The target is a thioredoxin from Bacteroidota, possibly a single domain of the full protein. Thioredoxins are small proteins that help reduce disulfide bonds in other proteins. The site in question lies mostly on helices, with some strand and loop residues alongside, and mixes hydrophobic and charged side chains.

Target sequence: MLLLFSTLNYQKMNLANKIESDQLTMINFHASCCGPCIAMKPHLDQTIANYGEAIHYERVDIDQNPGLAEIFEIRGVPTTMLFKKGQLKWRHSGVLSSQQLTEIVNENL

The binder is a nanobody (VHH), which starts as: QLQLVESGGGLVQAGGSMRLSCAASRNILLYTFGWHRQAPGKQRELVAKIGIFRTDYADSVKGRFTISRDNTKNTVYLQMNSLKVEDTAVYYCAALDGVVGEVYWGQGTQVTVSS

Predicted structure:
């Protein structure tokens, strides 16, 4: 109980630190039984591999993290957000291709 | 353990303005904040709340009060304009950690509106 409680708090603080950092952070919200989310994952993986440590990346399962889903006002999945220095740079609900992900990341680096 | 300290309360004439501050002991980005108030003999009521993207207000204060946040200073504000005697209360800052389901409260600041 207490160890799980501490783990959730650590994960939340780690996400907050990434969002507020000077580096661009991409967050992908998904659910495990979401077909479009599954289809999008290879595009995300390819895009992230191309940037390495140039960006922060977090993948958040909304069923496992209902509090985060409410905080970020997630109404559907997949949803992708870009943050930099604590500011929302871009938000999209729906599937994105590798090309679309690359374009929006480059525009906000 | 998140700690919250309110400041900015005091005595003000009706029709006047006052700004309350809520300083948090750590990063506030992923918390939902609320200002609550408790007048003598009444139950504590939500006045305004603020998340990452949205604000919401009690009907009794819409158009007069504005909640805001400065994440770089870990501080939440309540700007109170056109104050009325019925706004007299102890004002409390509250933070909801929706991830773990915990609510943290400040100790409160007295606001007294005189006619």
């Amino acid at each position: 109980m207490l160890l799980l409680f501490s783990t959730l708090n650590y994960q939340k603080m780690n996400l907050a630190n990434k969002i507020e950092s000077d580096q661009l952070t991409m967050i992908n919200f998904h659910a495990s039984c979401c077909g479009p989310c599954i289809a999008m994952k290879p595009h995300l993986d390819q895009t992230i591999a191309n940037y390495g440590e140039a960006i922060h990346y977090e993948r958040v399962d909304i069923d496992q993290n209902p509090g985060l889903a409410e905080i970020f006002e997630i109404r559907g999945v997949p949803t992708t957000m870009l943050f930099k220095k604590g500011q929302l740079k871009w938000r999209h609900s729906g599937v994105l291709s590798s090309q679309q992900l690359t374009e929006i990341v480059n525009e906000n680096l | 353990q998140l700690q919250l300290v309110e400041s900015g309360g005091g005595l003000v004439q009706a029709g006047g303005s006052m700004r309350l501050s809520c300083a948090a002991s750590r990063n506030i980005l992923l918390y939902t904040f609320g200002w609550h108030r408790q007048a003598p003999g009444k139950q504590r009521e939500l006045v305004a709340k603020i998340g990452i993207f949205r604000t919401d207000y009690a009907d009794s204060v819409k158009g007069r009060f504005t909640i805001s946040r400065d994440n770089t200073k870990n501080t939440v504000y309540l700007q109170m304009n056109s104050l009325k005697v019925e706004d007299t209360a102890v004002y409390y800052c509250a933070a909801l950690d929706g991830v773990v389901g915990e609510v943290y409260w400040g100790q409160g600041t007295q606001v007294t509106v005189s006619s």

Residues are numbered sequentially along each chain, not by an antibody scheme. In the binder's first recognition loop, CDR1, N27 hydrogen-bonds to target E20 and Y31 to target K12, while L29 and L30 together cover target K12, A16, I19, E20, I71 and F72. In CDR2, I52, F53 and R54 lie along target I71, F72, E73 and L88. In CDR3, D97 forms a salt bridge with target K12, and V99, V100 and E102 between them meet target F5, L8, K12 and L68.

Each mutant is made from, and compared with, the best design so far, called the parent. All structures and outcomes here reflect a computer model's view of the interface, not laboratory measurements.

Would the F53→Y mutant be a stronger or a weaker candidate for binding the target?

Prediction: Weaker, it seems. In the parent, F53 of CDR2 rests against target F72, E73 and L88. Tyrosine adds only a hydroxyl, which may be costly to bury beside hydrophobic residues. The mutant cannot be placed reliably on the target, so that reason is an inference, and the parent stays.

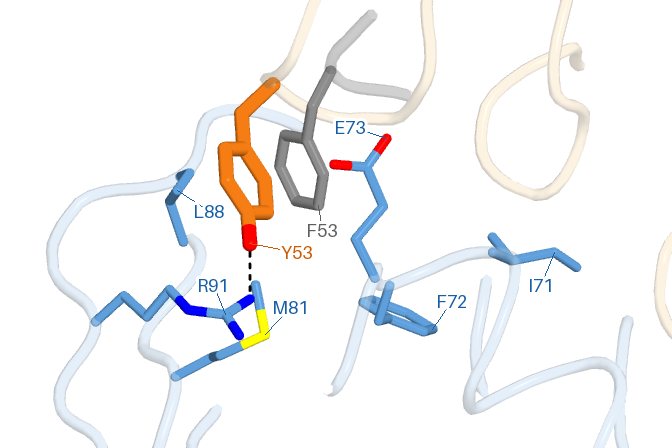
Binder F53→Y near target F72, E73 and L88, with the old side chain in gray, the new one in orange and target residues in blue. Only one of the repeated predictions is pictured each time, with dashes for its possible hydrogen bonds; the text follows the consensus of the predictions, so the two can differ.

What is the verdict on D97→L?

Prediction: Highly detrimental. D97 in CDR3 lies against target K12 and forms a salt bridge with it. Leucine has a similar branched shape but no charge, and the modelled complex becomes uncertain. The likely cost is leaving the lysine without its negative partner.

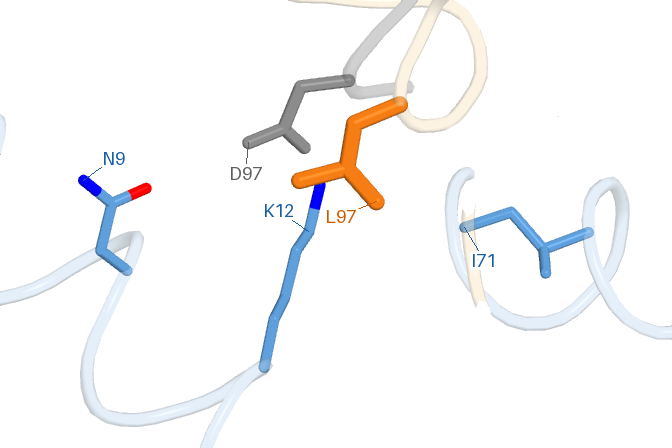
Binder D97→L, shown with target N9, K12 and I71.

Does the L29→N mutant bind the target less well than the parent?

Prediction: Yes, it is expected to bind far less well. L29 in CDR1 covers target A16, I19 and E20 on a helix. Asparagine is close in size but polar, and presumably a poor match for the alanine and isoleucine. No dependable arrangement emerges to show where it would sit.

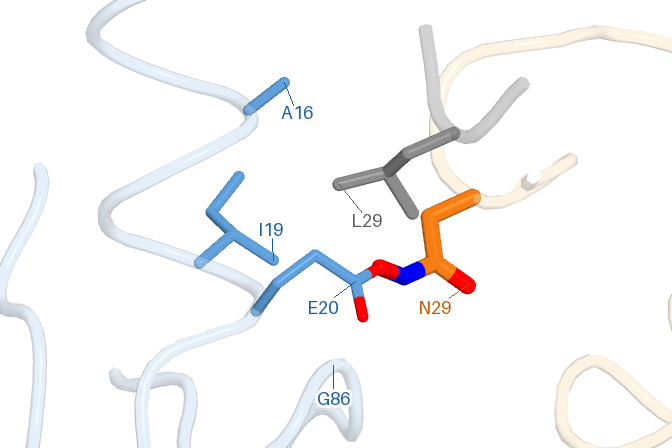
Binder L29→N beside target A16, I19 and E20.

Does G98→P damage binding to the target?

Prediction: It doesn't; computed binding improves. G98 in CDR3 only grazes target G67, whereas proline sits against G67, E70 and I71. Binder F53 also gains contact with target F83, and binder V99 with target G67. The proline ring supplies nonpolar surface and restricts the backbone, and either could help. This mutant becomes the parent.

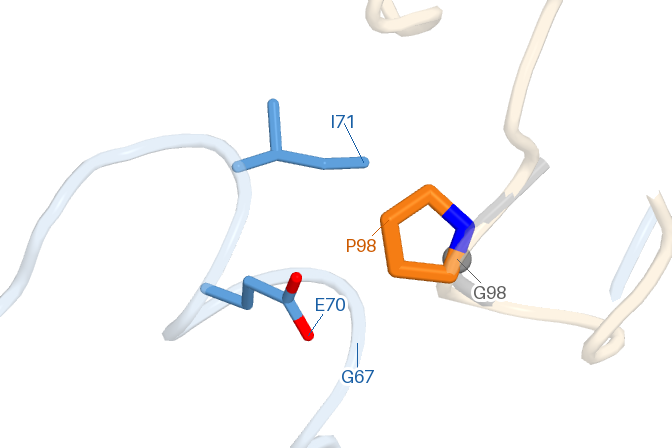
Binder G98→P with target G67, E70 and I71.

Does V99→L impair binding of this nanobody to the target?

Prediction: Yes, modelled binding is severely impaired. V99 in CDR3 nestles among target L8, K12, G67 and L68. Leucine is also hydrophobic, but it is longer and branches farther from the backbone. The mutant finds no convincing fit, which suggests that shape matters in this space.

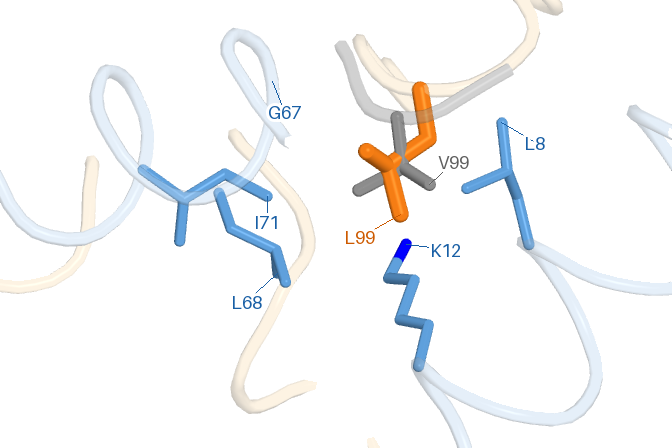
Binder V99→L among target L8, K12, G67 and L68.

Would F53→L make a stronger or a weaker candidate for binding?

Prediction: Neither; it seems about equivalent. In this parent, binder F53 touches target F72, E73, M81, F83 and L88. Leucine keeps only F72 and E73, while neighboring binder I52 picks up target F83, perhaps compensating. An aromatic ring appears dispensable here, but with no clear gain the parent keeps F53.

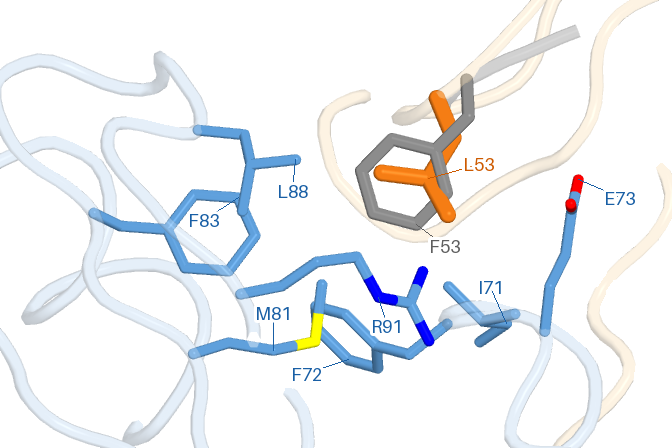
Binder F53→L with target F72, E73, M81, F83 and L88.

What is the verdict on Y31→M?

Prediction: Strongly detrimental. Y31 in CDR1, hydrogen-bonded to target K12 in the starting design, leans against that lysine in the current parent. Methionine offers neither a flat ring nor a hydroxyl, and the binder's position becomes doubtful. The tyrosine may support the lysine or its own loop; the contacts do not say which.

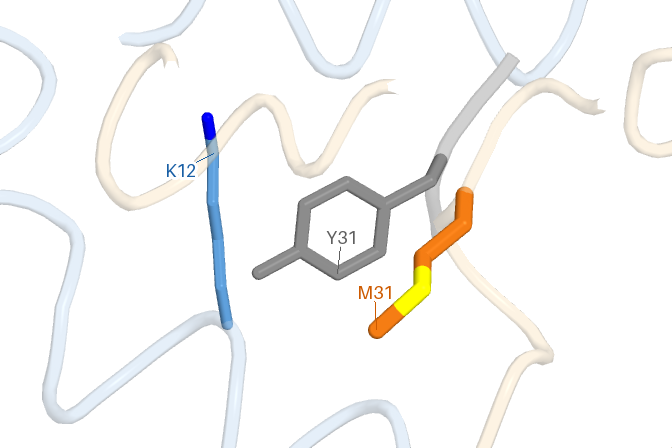
Binder Y31→M next to target K12.

Does the D97→Q mutant bind less well than the parent?

Prediction: Yes, its expected binding is much poorer. Glutamine can form hydrogen bonds, but it cannot reproduce the salt bridge between binder D97 and target K12, and no trustworthy complex results. Taken with the leucine mutant, this suggests that polarity alone does not replace aspartate's charge and short reach.

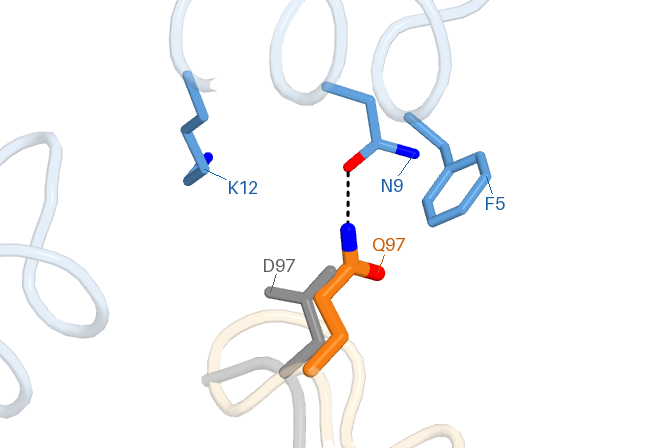
Binder D97→Q with target F5, N9 and K12.

Does V99→S damage binding to the target?

Prediction: It does; predicted binding suffers badly. Serine is small and polar, with little of the hydrocarbon surface that binder V99 presents to target L8, K12, G67 and L68. Its own contacts cannot be read with confidence, but it plausibly leaves a largely nonpolar space underfilled.

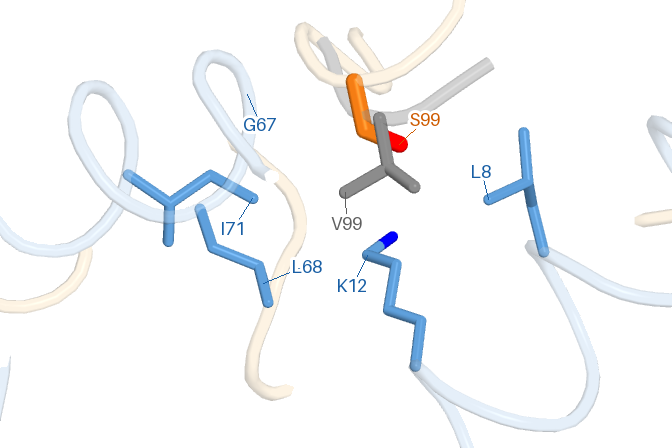
Binder V99→S amid target L8, K12, G67 and L68.

Does I52→V impair the nanobody's binding?

Prediction: Yes, computed binding is greatly impaired. I52 in CDR2 presses against the hydrophobic target residues I71 and F72. Valine is just one carbon smaller, yet the mutant has no well-defined placement. The shorter side chain may fail to reach this patch.

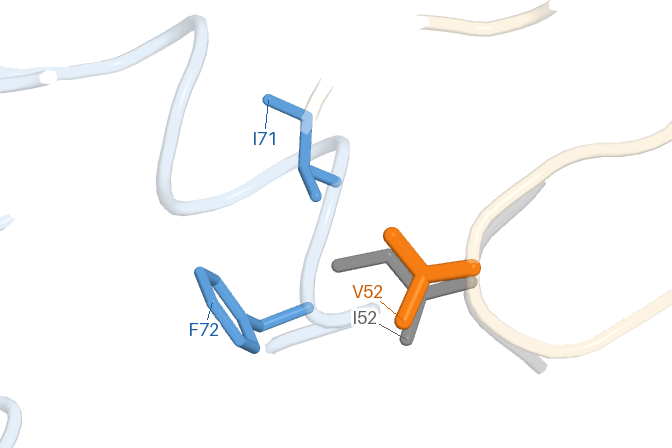
Binder I52→V beside target I71 and F72.

Would the I52→L mutant be a stronger or a weaker candidate?

Prediction: Stronger, it seems. Leucine meets the same target residues as isoleucine, I71 and F72, while binder R54 loses its salt bridge with target E73. These contacts do not explain the gain, though the same bulk, differently branched, may sit more comfortably. The parent now carries I52→L/G98→P.

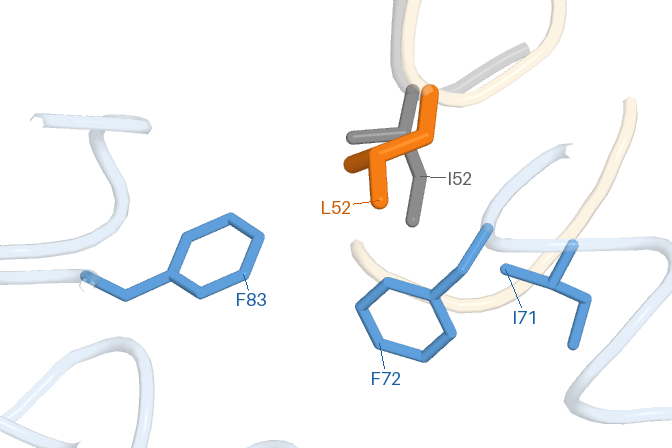
Binder I52→L with target I71, F72 and F83.

What is the verdict on V99→L in this new parent?

Prediction: Highly detrimental again. This time the contacts can be read: leucine still touches target K12, G67 and L68, but loses valine's contact with L8. Binder L30 also parts from target L15, and binder D97 no longer lies snugly against target K12. The extra bulk may be nudging the surrounding interface out of place.

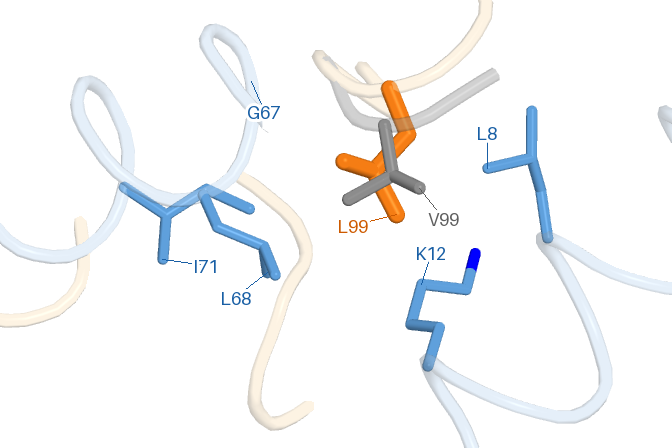
Binder V99→L in the parent carrying L52, with target L8, K12, G67 and L68.

Does the F33→V mutant bind the target less well than the parent?

Prediction: No, it is expected to bind about as well. Neither phenylalanine nor valine at this CDR1 position makes lasting contact with the target, which probably explains the tolerance. Binder R54 loses its packing against target E73 at no evident cost. The change is not carried forward.

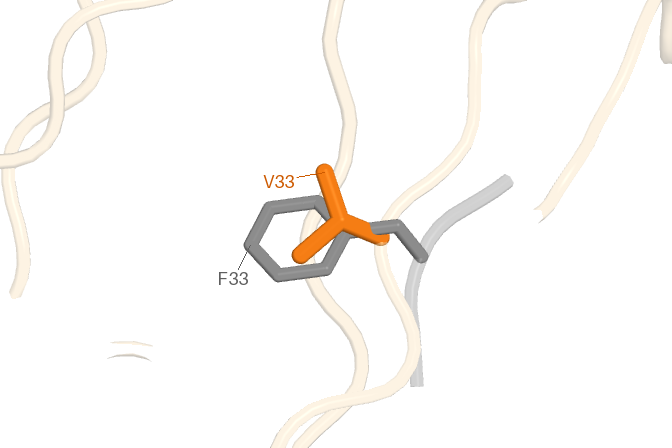
Binder F33→V, with no target residue near enough to be drawn.

Does F53→K damage binding to the target?

Prediction: It does; modelled binding suffers greatly. Binder F53 lies against target F72, E73, M81 and L88. Lysine could in principle pair with the glutamate, but the mutant settles into no reliable orientation. Since leucine is tolerated and tyrosine is not, this mostly hydrophobic patch seems to disfavor polar and charged tips.

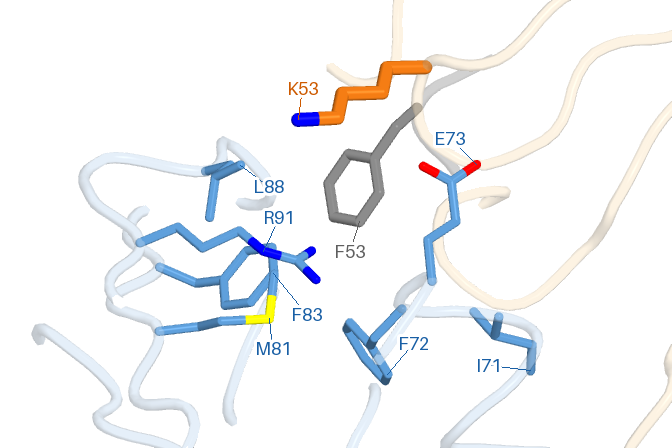
Binder F53→K near target F72, E73, M81 and L88.

Does T32→I impair binding of this nanobody to the target?

Prediction: No, it improves predicted binding. T32 in CDR1 has no consistent contact with the target, whereas isoleucine reaches target E70, perhaps using the nonpolar part of that side chain. Backbone hydrogen bonds also appear between binder L30 and target K12, and between binder R54 and target E73, so the loops may be seated better. The change joins I52→L/G98→P in the parent.

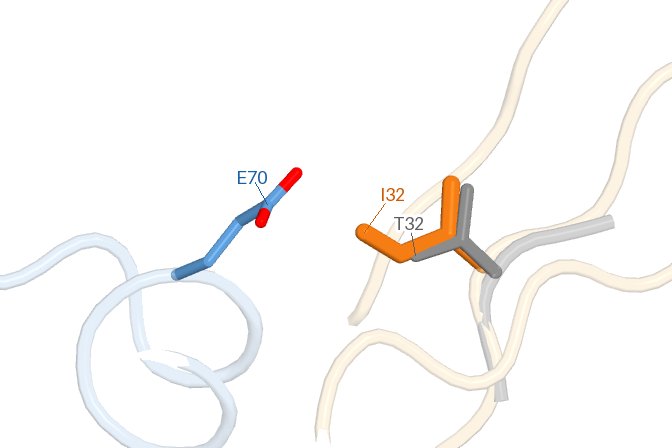
Binder T32→I next to target E70.

Would N27→Y make a stronger or a weaker candidate for binding?

Prediction: Much weaker, it seems. N27 in CDR1 hydrogen-bonds to target E20, while tyrosine merely rests against it. Binder L29 loses target A16 and binder L30 loses target L15, although binder V100 gains target N9. The large ring probably both sacrifices the hydrogen bond and displaces the nearby leucines.

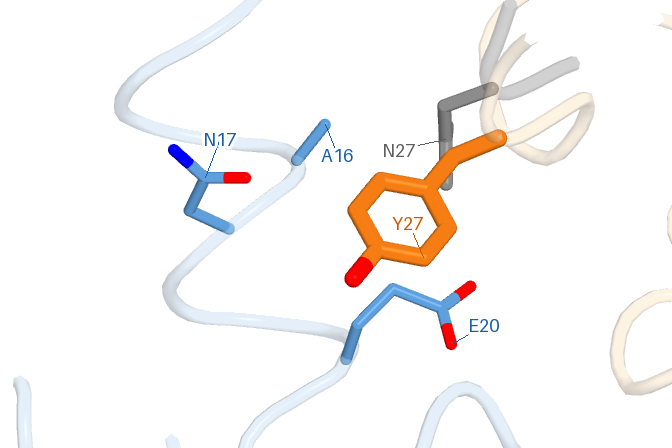
Binder N27→Y with target A16, N17 and E20.

What is the verdict on D97→W?

Prediction: Severely detrimental. Tryptophan spreads across target K12, L68 and I71, and binder L52 regains a contact with target I71 that this parent lacks. However, the salt bridge to K12 is gone, and binder V99 loses target K12 and L68. A broader footprint apparently cannot repay the loss of a charge pair and a neighbor's packing.

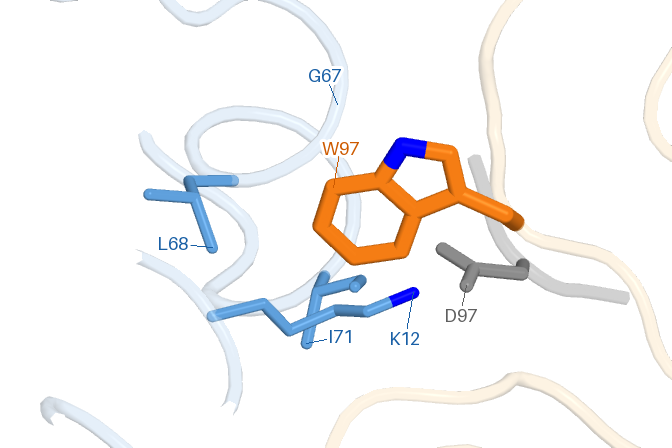
Binder D97→W among target K12, G67, L68 and I71.

Does the L29→A mutant bind less well than the parent?

Prediction: Yes, its computed binding is far poorer. Alanine still touches target A16 and E20 but falls short of I19. Binder I32 loses target E70, while binder L52 gains target I71. Together with the asparagine mutant, this points to a need for a hydrophobic side chain long enough to reach target I19.

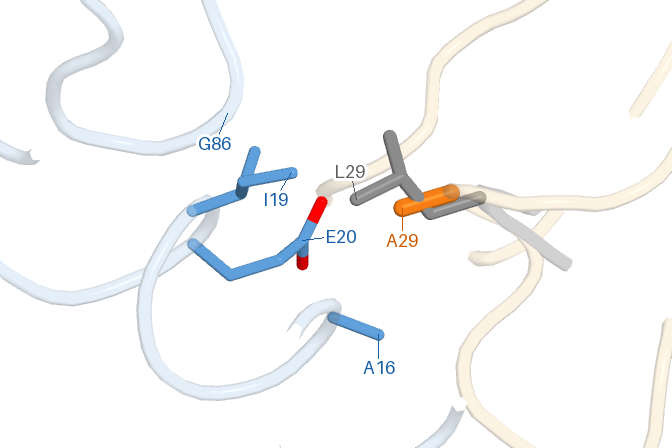
Binder L29→A beside target A16, I19 and E20.

Does D97→P damage binding to the target?

Prediction: It does; expected binding suffers heavily. Proline gives up the salt bridge to target K12 and holds no stable target contact. Binder I32 and L52 gain target I71, and binder P98 trades target E70 for K12, but binder L30 loses its backbone hydrogen bond to K12 and binder V99 loses target G67. A reshaped loop may compound the loss of charge common to every replacement tried here.

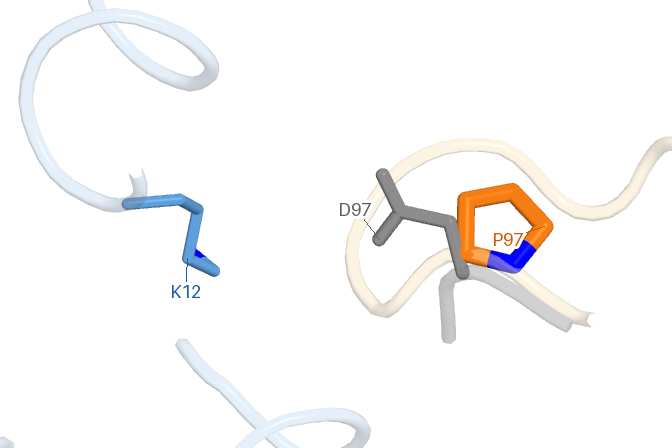
Binder D97→P next to target K12.

The best design overall carries T32→I/I52→L/G98→P. It is predicted to be a far better binder than the starting nanobody, and its interface is modelled with confidence.

Final sequence: QLQLVESGGGLVQAGGSMRLSCAASRNILLYIFGWHRQAPGKQRELVAKIGLFRTDYADSVKGRFTISRDNTKNTVYLQMNSLKVEDTAVYYCAALDPVVGEVYWGQGTQVTVSS

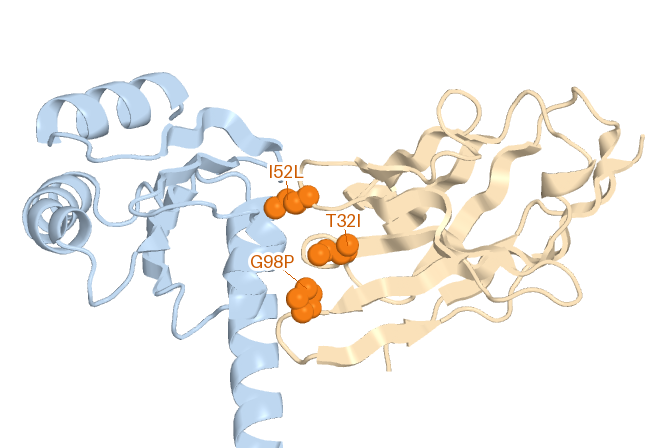
The whole final complex, with the target in pale blue, the binder in pale orange and the side chains that differ from the start as orange spheres.

For this target, the predictions favor a binder that pairs with target K12 and surrounds it with closely fitted side chains. Aspartate at binder position 97 supplies the salt bridge, and leucine, glutamine, tryptophan and proline all fare far worse. Next to it, position 98 favors proline over glycine against target G67, E70 and I71, and position 99 favors compact valine over longer leucine or polar serine.

In CDR1, the predictions favor asparagine at 27 for its hydrogen bond to target E20, leucine at 29 to reach target I19, tyrosine over methionine at 31, and isoleucine at 32 against target E70. Binder L30 spans target K12, L15, A16, I71 and F72, though no mutant tests it. In CDR2, they favor leucine at 52 against target F72, and a nonpolar residue, phenylalanine or leucine, at 53. Binder position 33, with no lasting target contact, tolerates valine.

The changes to avoid, on these predictions, are removing the charge at 97, putting polar groups at 29, 53 or 99, shortening the side chain at 29 or 52, and adding bulk at 27 or 99. Even among valine, isoleucine and leucine, the preferred choice depends on the position, so hydrophobic residues are best chosen by length and branching as well.